Client: The target is a DUF6382 domain-containing protein from Bacillota.

Target sequence: MFDKVIVKFKEEQLSYEEKIDVLTDGVCKGILPISIMKKGSEITGFYSTAGYKRIAECKRLEADKVLTVVEKTISAMEECNQYLIFPEEFVLDINTVYIKENFENIKFTYVPDRNRIKAEKKLSCFIRDLKSLTTDNGRLYLEMLGQMADTENLSITKMKAFVFQLKREVNLCEIH

Starting minibinder: SRKRPLAYVRFSNMSKEEIKEFVEYLAEEKGDPVEKVIVYNPNTIVYEGKKFDFELSREGGHPYIIIYEKDDALRRR

The two are predicted to dock like this:
């Protein structure tokens, strides 16, 4: 059968034609394309997750892989920003974020978020939640990222640069 | 028999096989499994159940489905 995520929308959340077009056409590579069914004023969204795995289902990710998850999450957030789909608008957590099976990219499901939480804080919480999905070594690297994120001194861009630095460190240590 | 449009579905990035599977999913959700498939032309396919028709169209360059409710006079009146 289909691996599907079903989201109900309030009419005002999808009343703008340009946002609907961006979400359905797949031009924003940071979000899984949505199929939309309109039945009167009721709007239902369907996401196909074929070829993607929900982050919450990952287990015992090695340090390089979990850092790649953080890197690709930030890349997907940046892609959404280019289309004026801001991470503050939608849920960002391990149950709504999907990764390509080869770790090539991450895509969000657009699940409207009732909370007004800054993107940097959502990312910090996401990083904290990843600790349960990785090895002890991966957890140490995530702790360094979490401490940097908690200072509120780092933008998403600075966090991405730090992730690249840590990935280089992991690669240098993989000689065994 | 008479039909009225009930819902509109706009698809994104689906193959013909994926669309067929999606239509079958929607039909099952409505309790009306597809019984007959009619191909009018390369751009128009109708998936028929007892209560609903799922008319797939590619007219205008992107795929969409109109779900029609067939005659249901006793339930509506």
């Amino acid at each position: 059968m289909f691996d599907k995520v079903i989201v109900k929308f309030k009419e005002e959340q999808l009343s703008y034609e340009e946002k609907i077009d961006v979400l359905t056409d797949g031009v924003c590579k940071g979000i899984l394309p949505i199929s939309i069914m309109k039945k009167g004023s009721e709007i239902t969204g369907f996401y196909s997750t074929a070829g993607y795995k929900r982050i919450a289902e990952c287990k015992r990710l090695e340090a390089d892989k979990v850092l790649t998850v953080v890197e690709k999450t930030i890349s997907a957030m940046e892609e959404c920003n280019q289309y004026l789909i801001f991470p503050e608008e939608f849920v960002l957590d391990i149950n709504t974020v999907y990764i390509k099976e080869n770790f090539e990219n991450i895509k969000f499901t657009y699940v409207p978020d009732r909370n007004r939480i800054k993107a940097e804080k959502k990312l910090s919480c996401f990083i904290r939640d990843l600790k349960s999905l990785t090895t002890d070594n991966g957890r140490l690297y995530l702790e360094m990222l979490g401490q940097m994120a908690d200072t509120e001194n780092l933008s998403i861009t600075k966090m991405k640069a730090f992730v690249f630095q840590l990935k280089r460190e992991v690669n240098l240590c993989e000689i065994h | 028999s008479r039909k009225r449009p009930l819902a509109y579905v706009r698809f994104s990035n689906m193959s013909k096989e994926e669309i067929k599977e999606f239509v079958e999913y929607l039909a099952e959700e409505k309790g009306d499994p597809v019984e007959k498939v009619i191909v009018y032309n390369p751009n128009t396919i109708v998936y028929e159940g007892k209560k609903f028709d799922f008319e797939l169209s590619r007219e205008g360059g992107h795929p969409y489905i109109i779900i029609y409710e067939k005659d249901d006079a006793l339930r509506r009146r």

Consultant: All the structures and changes in binding here are predictions, not measurements.

Client: How does the binder mutation R10A compare with the starting design?

Consultant: It probably underperforms it. R10, on the binder's first strand, forms salt bridges with target D21 and D25, hydrogen-bonds to and rests against T24, and pairs its backbone with I36. With alanine, no reliable binding pose emerges. Alanine can still make backbone bonds, so the likely loss is the long, positive side chain.

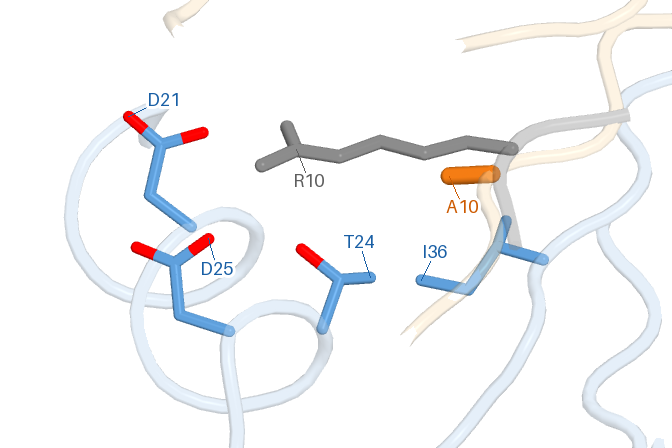
Binder R10A beside target D21, T24, D25 and I36, with the old side chain gray, the new one orange and target residues blue. The close-ups each come from a single predicted structure, whose polar contacts are dashed; some don't hold up in repeat predictions, and the text doesn't count them.

Client: How would F22I change the interaction?

Consultant: It is predicted to weaken it. F22, on the binder's first helix, lies against target F2, K4, S35 and F46. Isoleucine is also hydrophobic, but its shorter, branched shape probably cannot replace a flat ring among aromatic neighbours. This candidate has no dependable placement on the target.

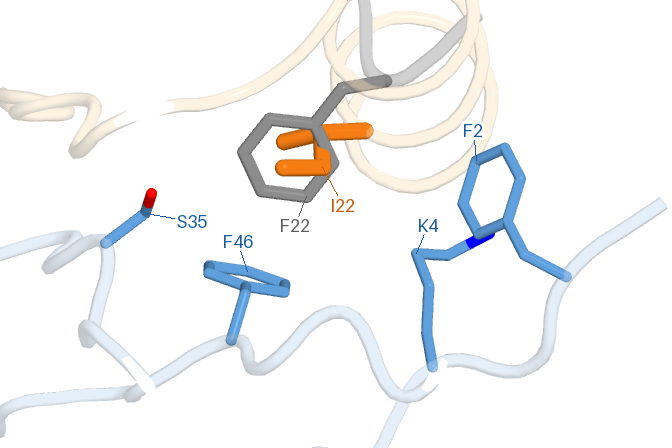
Binder F22I with target F2, K4, S35 and F46.

Client: What's the binding outcome of F22L with E28R?

Consultant: A predicted reduction, with the pose left uncertain. Leucine removes the same ring, while E28, further along the binder helix, has no consistent target contact to lose. I suspect the ring, but the two mutations cannot be separated here.

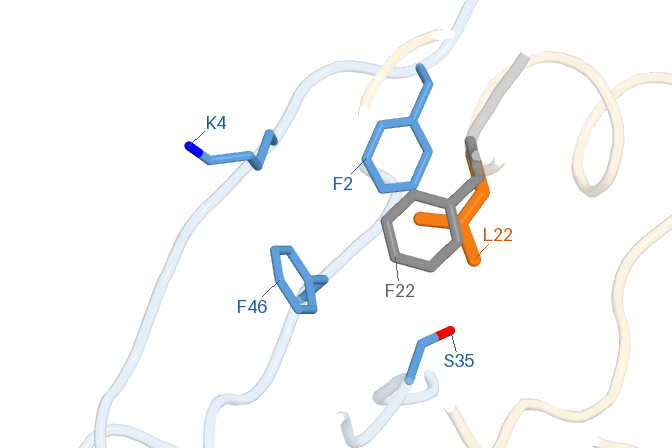
Binder F22L with target F2, K4, S35 and F46.

Client: Would you call S12P better, worse or a tie?

Consultant: A predicted tie. S12, in the loop after the binder's first strand, touches target P33, and proline extends that contact to I34 and S35. The wider contact brings no evident gain, so the starting design remains the current lead.

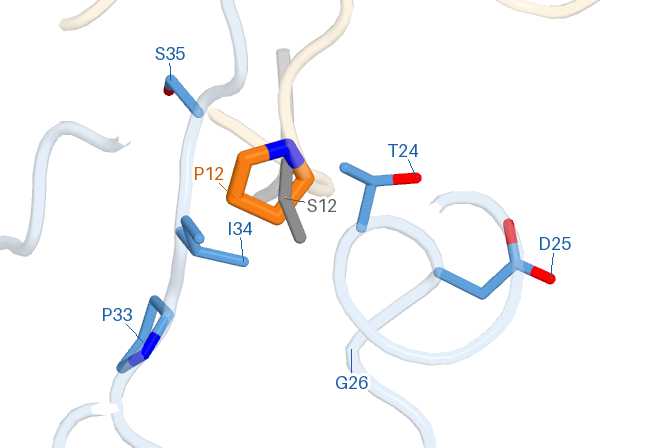
Binder S12P with nearby target residues, including P33, I34 and S35.

Client: Does V9W damage binding?

Consultant: It does; binding is expected to suffer. V9, on the binder's first strand, sits against target M37. Tryptophan leaves no convincing bound arrangement, perhaps because its bulk cannot fit where the binder and target strands run together.

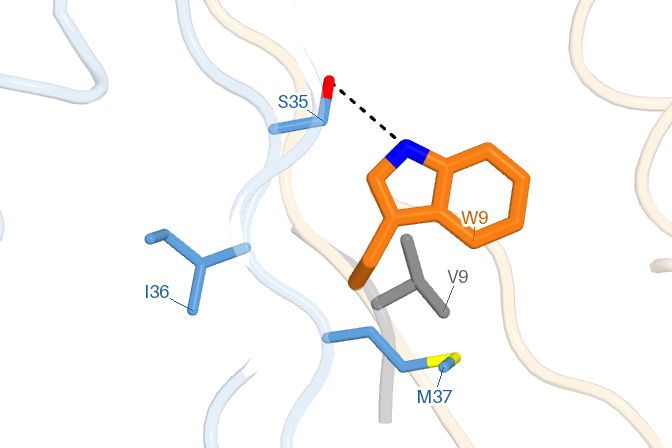
Binder V9W with target S35, I36 and M37.

Client: How does Y8R compare with the current lead?

Consultant: It probably matches it, and is not kept. Binder Y8 makes a backbone hydrogen bond with the backbone of target K38, and arginine preserves it. This strand position seems to contribute mainly through its main chain, which would explain why such a different side chain is tolerated.

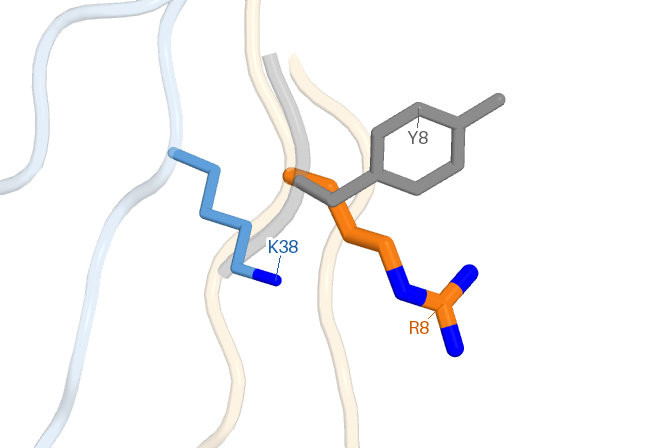
Binder Y8R with target K38.

Client: What would R10D do to the interaction?

Consultant: It would likely weaken it. Aspartate puts a negative charge where arginine pairs with target D21 and D25, and the candidate finds no trustworthy pose. Repulsion is plausible, though neutral alanine also does poorly, so losing arginine may be reason enough.

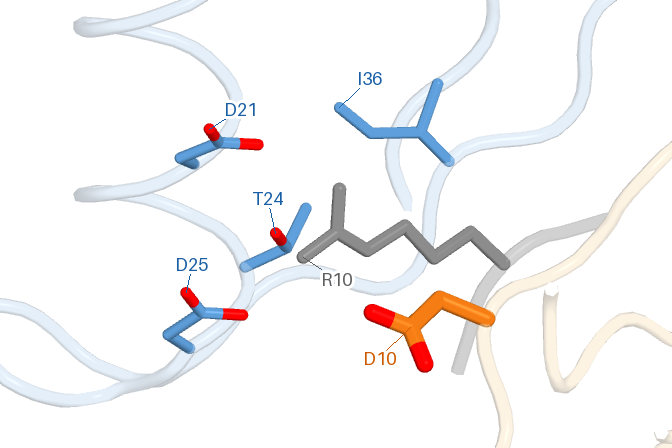
Binder R10D overlaid on the earlier design's pose, with target D21, T24, D25 and I36.

Client: What's the outcome of P63T?

Consultant: A predicted improvement, making this the current lead. Neither proline nor threonine at this position in the binder's fifth strand keeps a steady target contact. Elsewhere, binder S12 gains a hydrogen bond to the backbone of target I34, while binder M14 meets target S48 and binder E18 hydrogen-bonds to it. Binder R10 loses its hydrogen bond to target T24, and binder Y25 leaves target F46. Threonine generally suits strands better than proline, so the benefit may come indirectly through the fold.

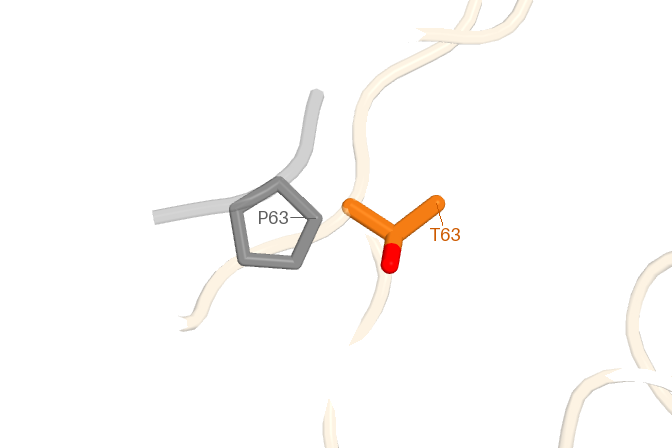
Binder P63T, with no target residue close enough to draw.

Client: Is F11L better, worse or a tie?

Consultant: Better, by prediction, and it joins P63T in the current lead. F11, on the binder's first strand, only grazes target S35; leucine brushes T24, I34 and S35. Binder A7 gains contact with target M37, and binder R10 recovers its hydrogen bond to target T24. Binder S12 trades hydrogen bonds to the target backbone at T24 and I34 for one to S35, and binder N13 loses contact with target P33. The smaller side chain may let its neighbours settle more favorably.

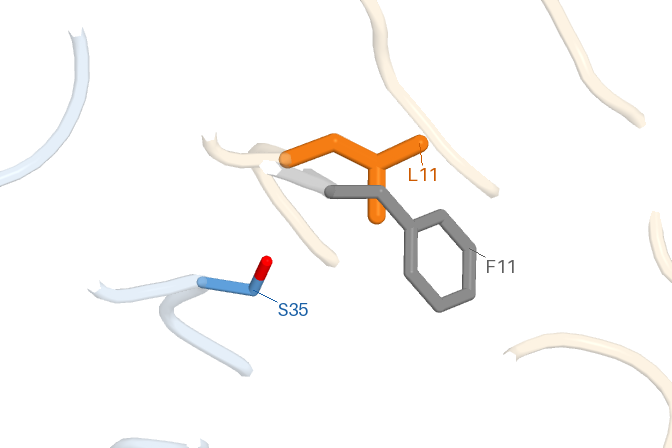
Binder F11L with target S35.

Client: Does F22Y harm binding?

Consultant: It does; predicted binding suffers greatly. In the current lead, binder F22 nestles against target F2, S35 and F46, whereas the tyrosine candidate cannot be placed with confidence. Tyrosine adds only a hydroxyl, so the site may lack room for it or a partner to satisfy it. An aromatic ring alone is apparently not enough.

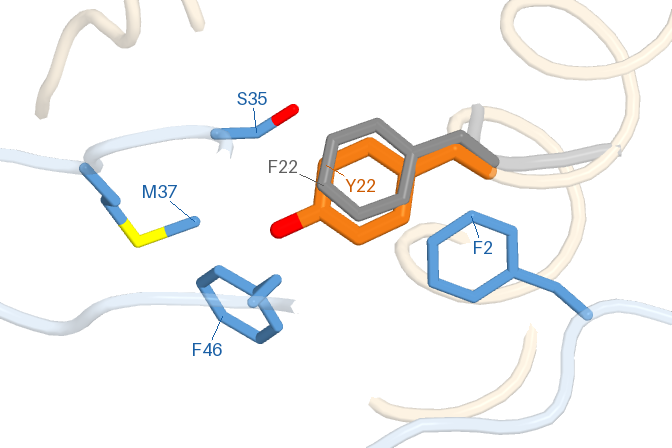
Binder F22Y overlaid on the earlier design's pose, with target F2, S35, M37 and F46.

Client: How do E21L and F22L together compare with the current lead?

Consultant: They probably underperform it. On the binder's first helix, E21 only skims target M1 and F2, while L21 rests against F2. Binder L22 keeps target F2 and F46 but loses S35, and binder Y25 gains target I6. Neither mutation is isolated, but the result fits the other setbacks on replacing F22, and the new hydrophobic contacts do not appear to compensate.

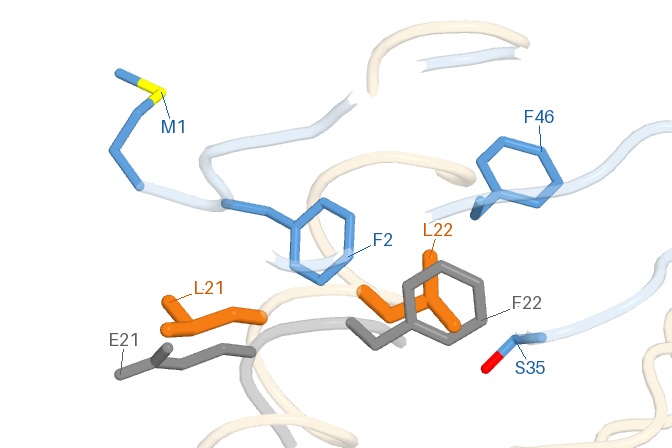
Binder E21L and F22L with target M1, F2, S35 and F46.

Client: How would S12R with N13P change the interaction?

Consultant: They are predicted to strengthen it, and both enter the current lead. In the binder loop, R12 retains contact with target P33 and I34 and the backbone hydrogen bond to S35, though serine's side-chain bond to S35 goes. Binder P13 gives up asparagine's backbone bond with target T24 and leans on D25 instead. Proline may stiffen the loop in a useful shape, but this candidate cannot divide the credit.

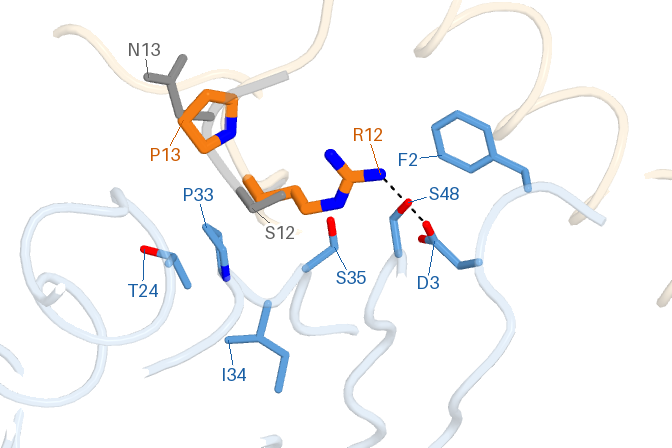
Binder S12R and N13P with target residues including D3, T24, P33, I34 and S35.

Client: What's the binding outcome of L6V with H62R?

Consultant: An expected improvement, so both pass into the current lead. Binder position 6, on the first strand, has only glancing contact with target K38, K39 and G40 as either residue. On the fifth strand, H62 hardly reaches target D21 and D25, whereas R62 forms a salt bridge with D21. Binder R10 loses some packing against target D21, and binder F22 loses target F2. Another positive charge at the acidic patch is a plausible explanation, although L6V may contribute.

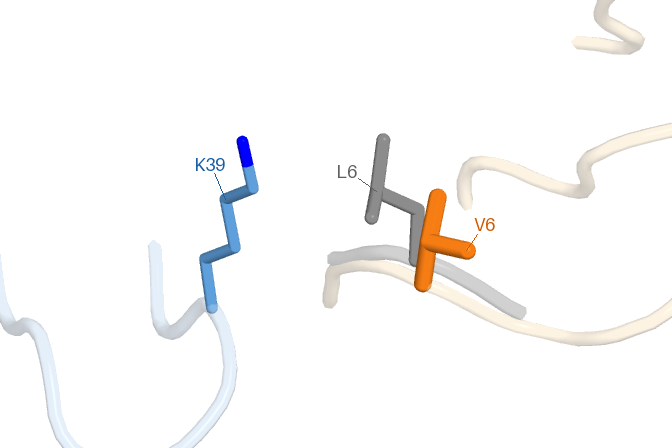
Binder L6V with target K39.

Client: And P13A: better, worse or a tie?

Consultant: Worse, in the prediction. Binder P13 rests against target D25, while alanine just brushes T24. Binder R62 gains a salt bridge with target D25, yet the candidate still falls behind. This single mutation supports proline over alanine here, perhaps for its packing, its rigidity or both.

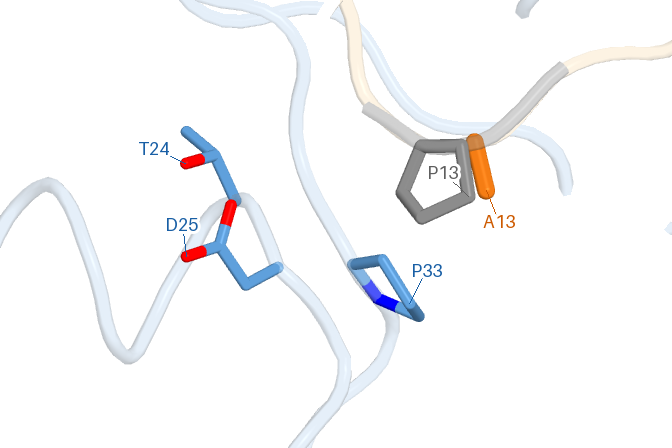
Binder P13A with target T24, D25 and P33.

Client: Do E21R and L26N together damage binding?

Consultant: They do; modelled binding suffers badly. On the binder's first helix, R21 makes fuller contact with target M1 than glutamate does. Binder L26 lightly touches target M37, and N26 lightly touches M37 and F46. Binder R62 again adds a salt bridge with target D25. These contacts do not explain so large a drop. Asparagine may unsettle the helix or sit poorly among hydrophobic neighbours, but neither mutation is tested alone.

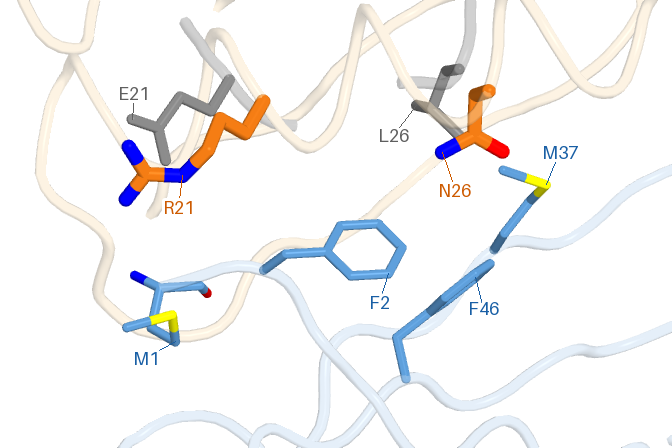
Binder E21R and L26N with target M1, F2, M37 and F46.

Client: Which design comes out best overall?

Consultant: The one carrying L6V, F11L, S12R, N13P, H62R and P63T. It is predicted to bind far better than the start, and its interface is modelled with confidence.

Final sequence: SRKRPVAYVRLRPMSKEEIKEFVEYLAEEKGDPVEKVIVYNPNTIVYEGKKFDFELSREGGRTYIIIYEKDDALRRR

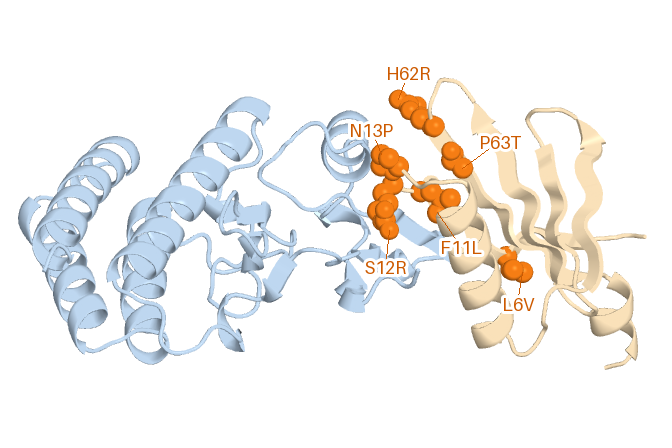
The whole final complex, with the target pale blue, the binder pale orange and side chains that differ from the start as orange spheres.

Client: What does this target want from a binder?

Consultant: The predictions favor a binder strand that pairs with the target's, through backbone bonds from binder positions 8 and 10 to target K38 and I36. Position 8 accepts tyrosine or arginine, while compact A7 and V9 cover target M37.

They also favor positive charge facing the target's acidic helix. In the final model, binder R10 forms salt bridges with target E17, D21 and D25, and binder R62 with target D21. In the loop, binder R12 lies along target P33 and I34 and pairs with D3, while binder P13 rests on target D25. On the binder helix, F22 and Y25 meet target F46, with phenylalanine preferred at 22. Leucine at binder position 11 and threonine at 63 help despite little or no direct contact.

On the binder, the predictions argue against alanine or aspartate at 10, tryptophan at 9, alanine at 13 and aliphatic replacements for F22, and most strongly against F22Y and the pairing of E21R with L26N.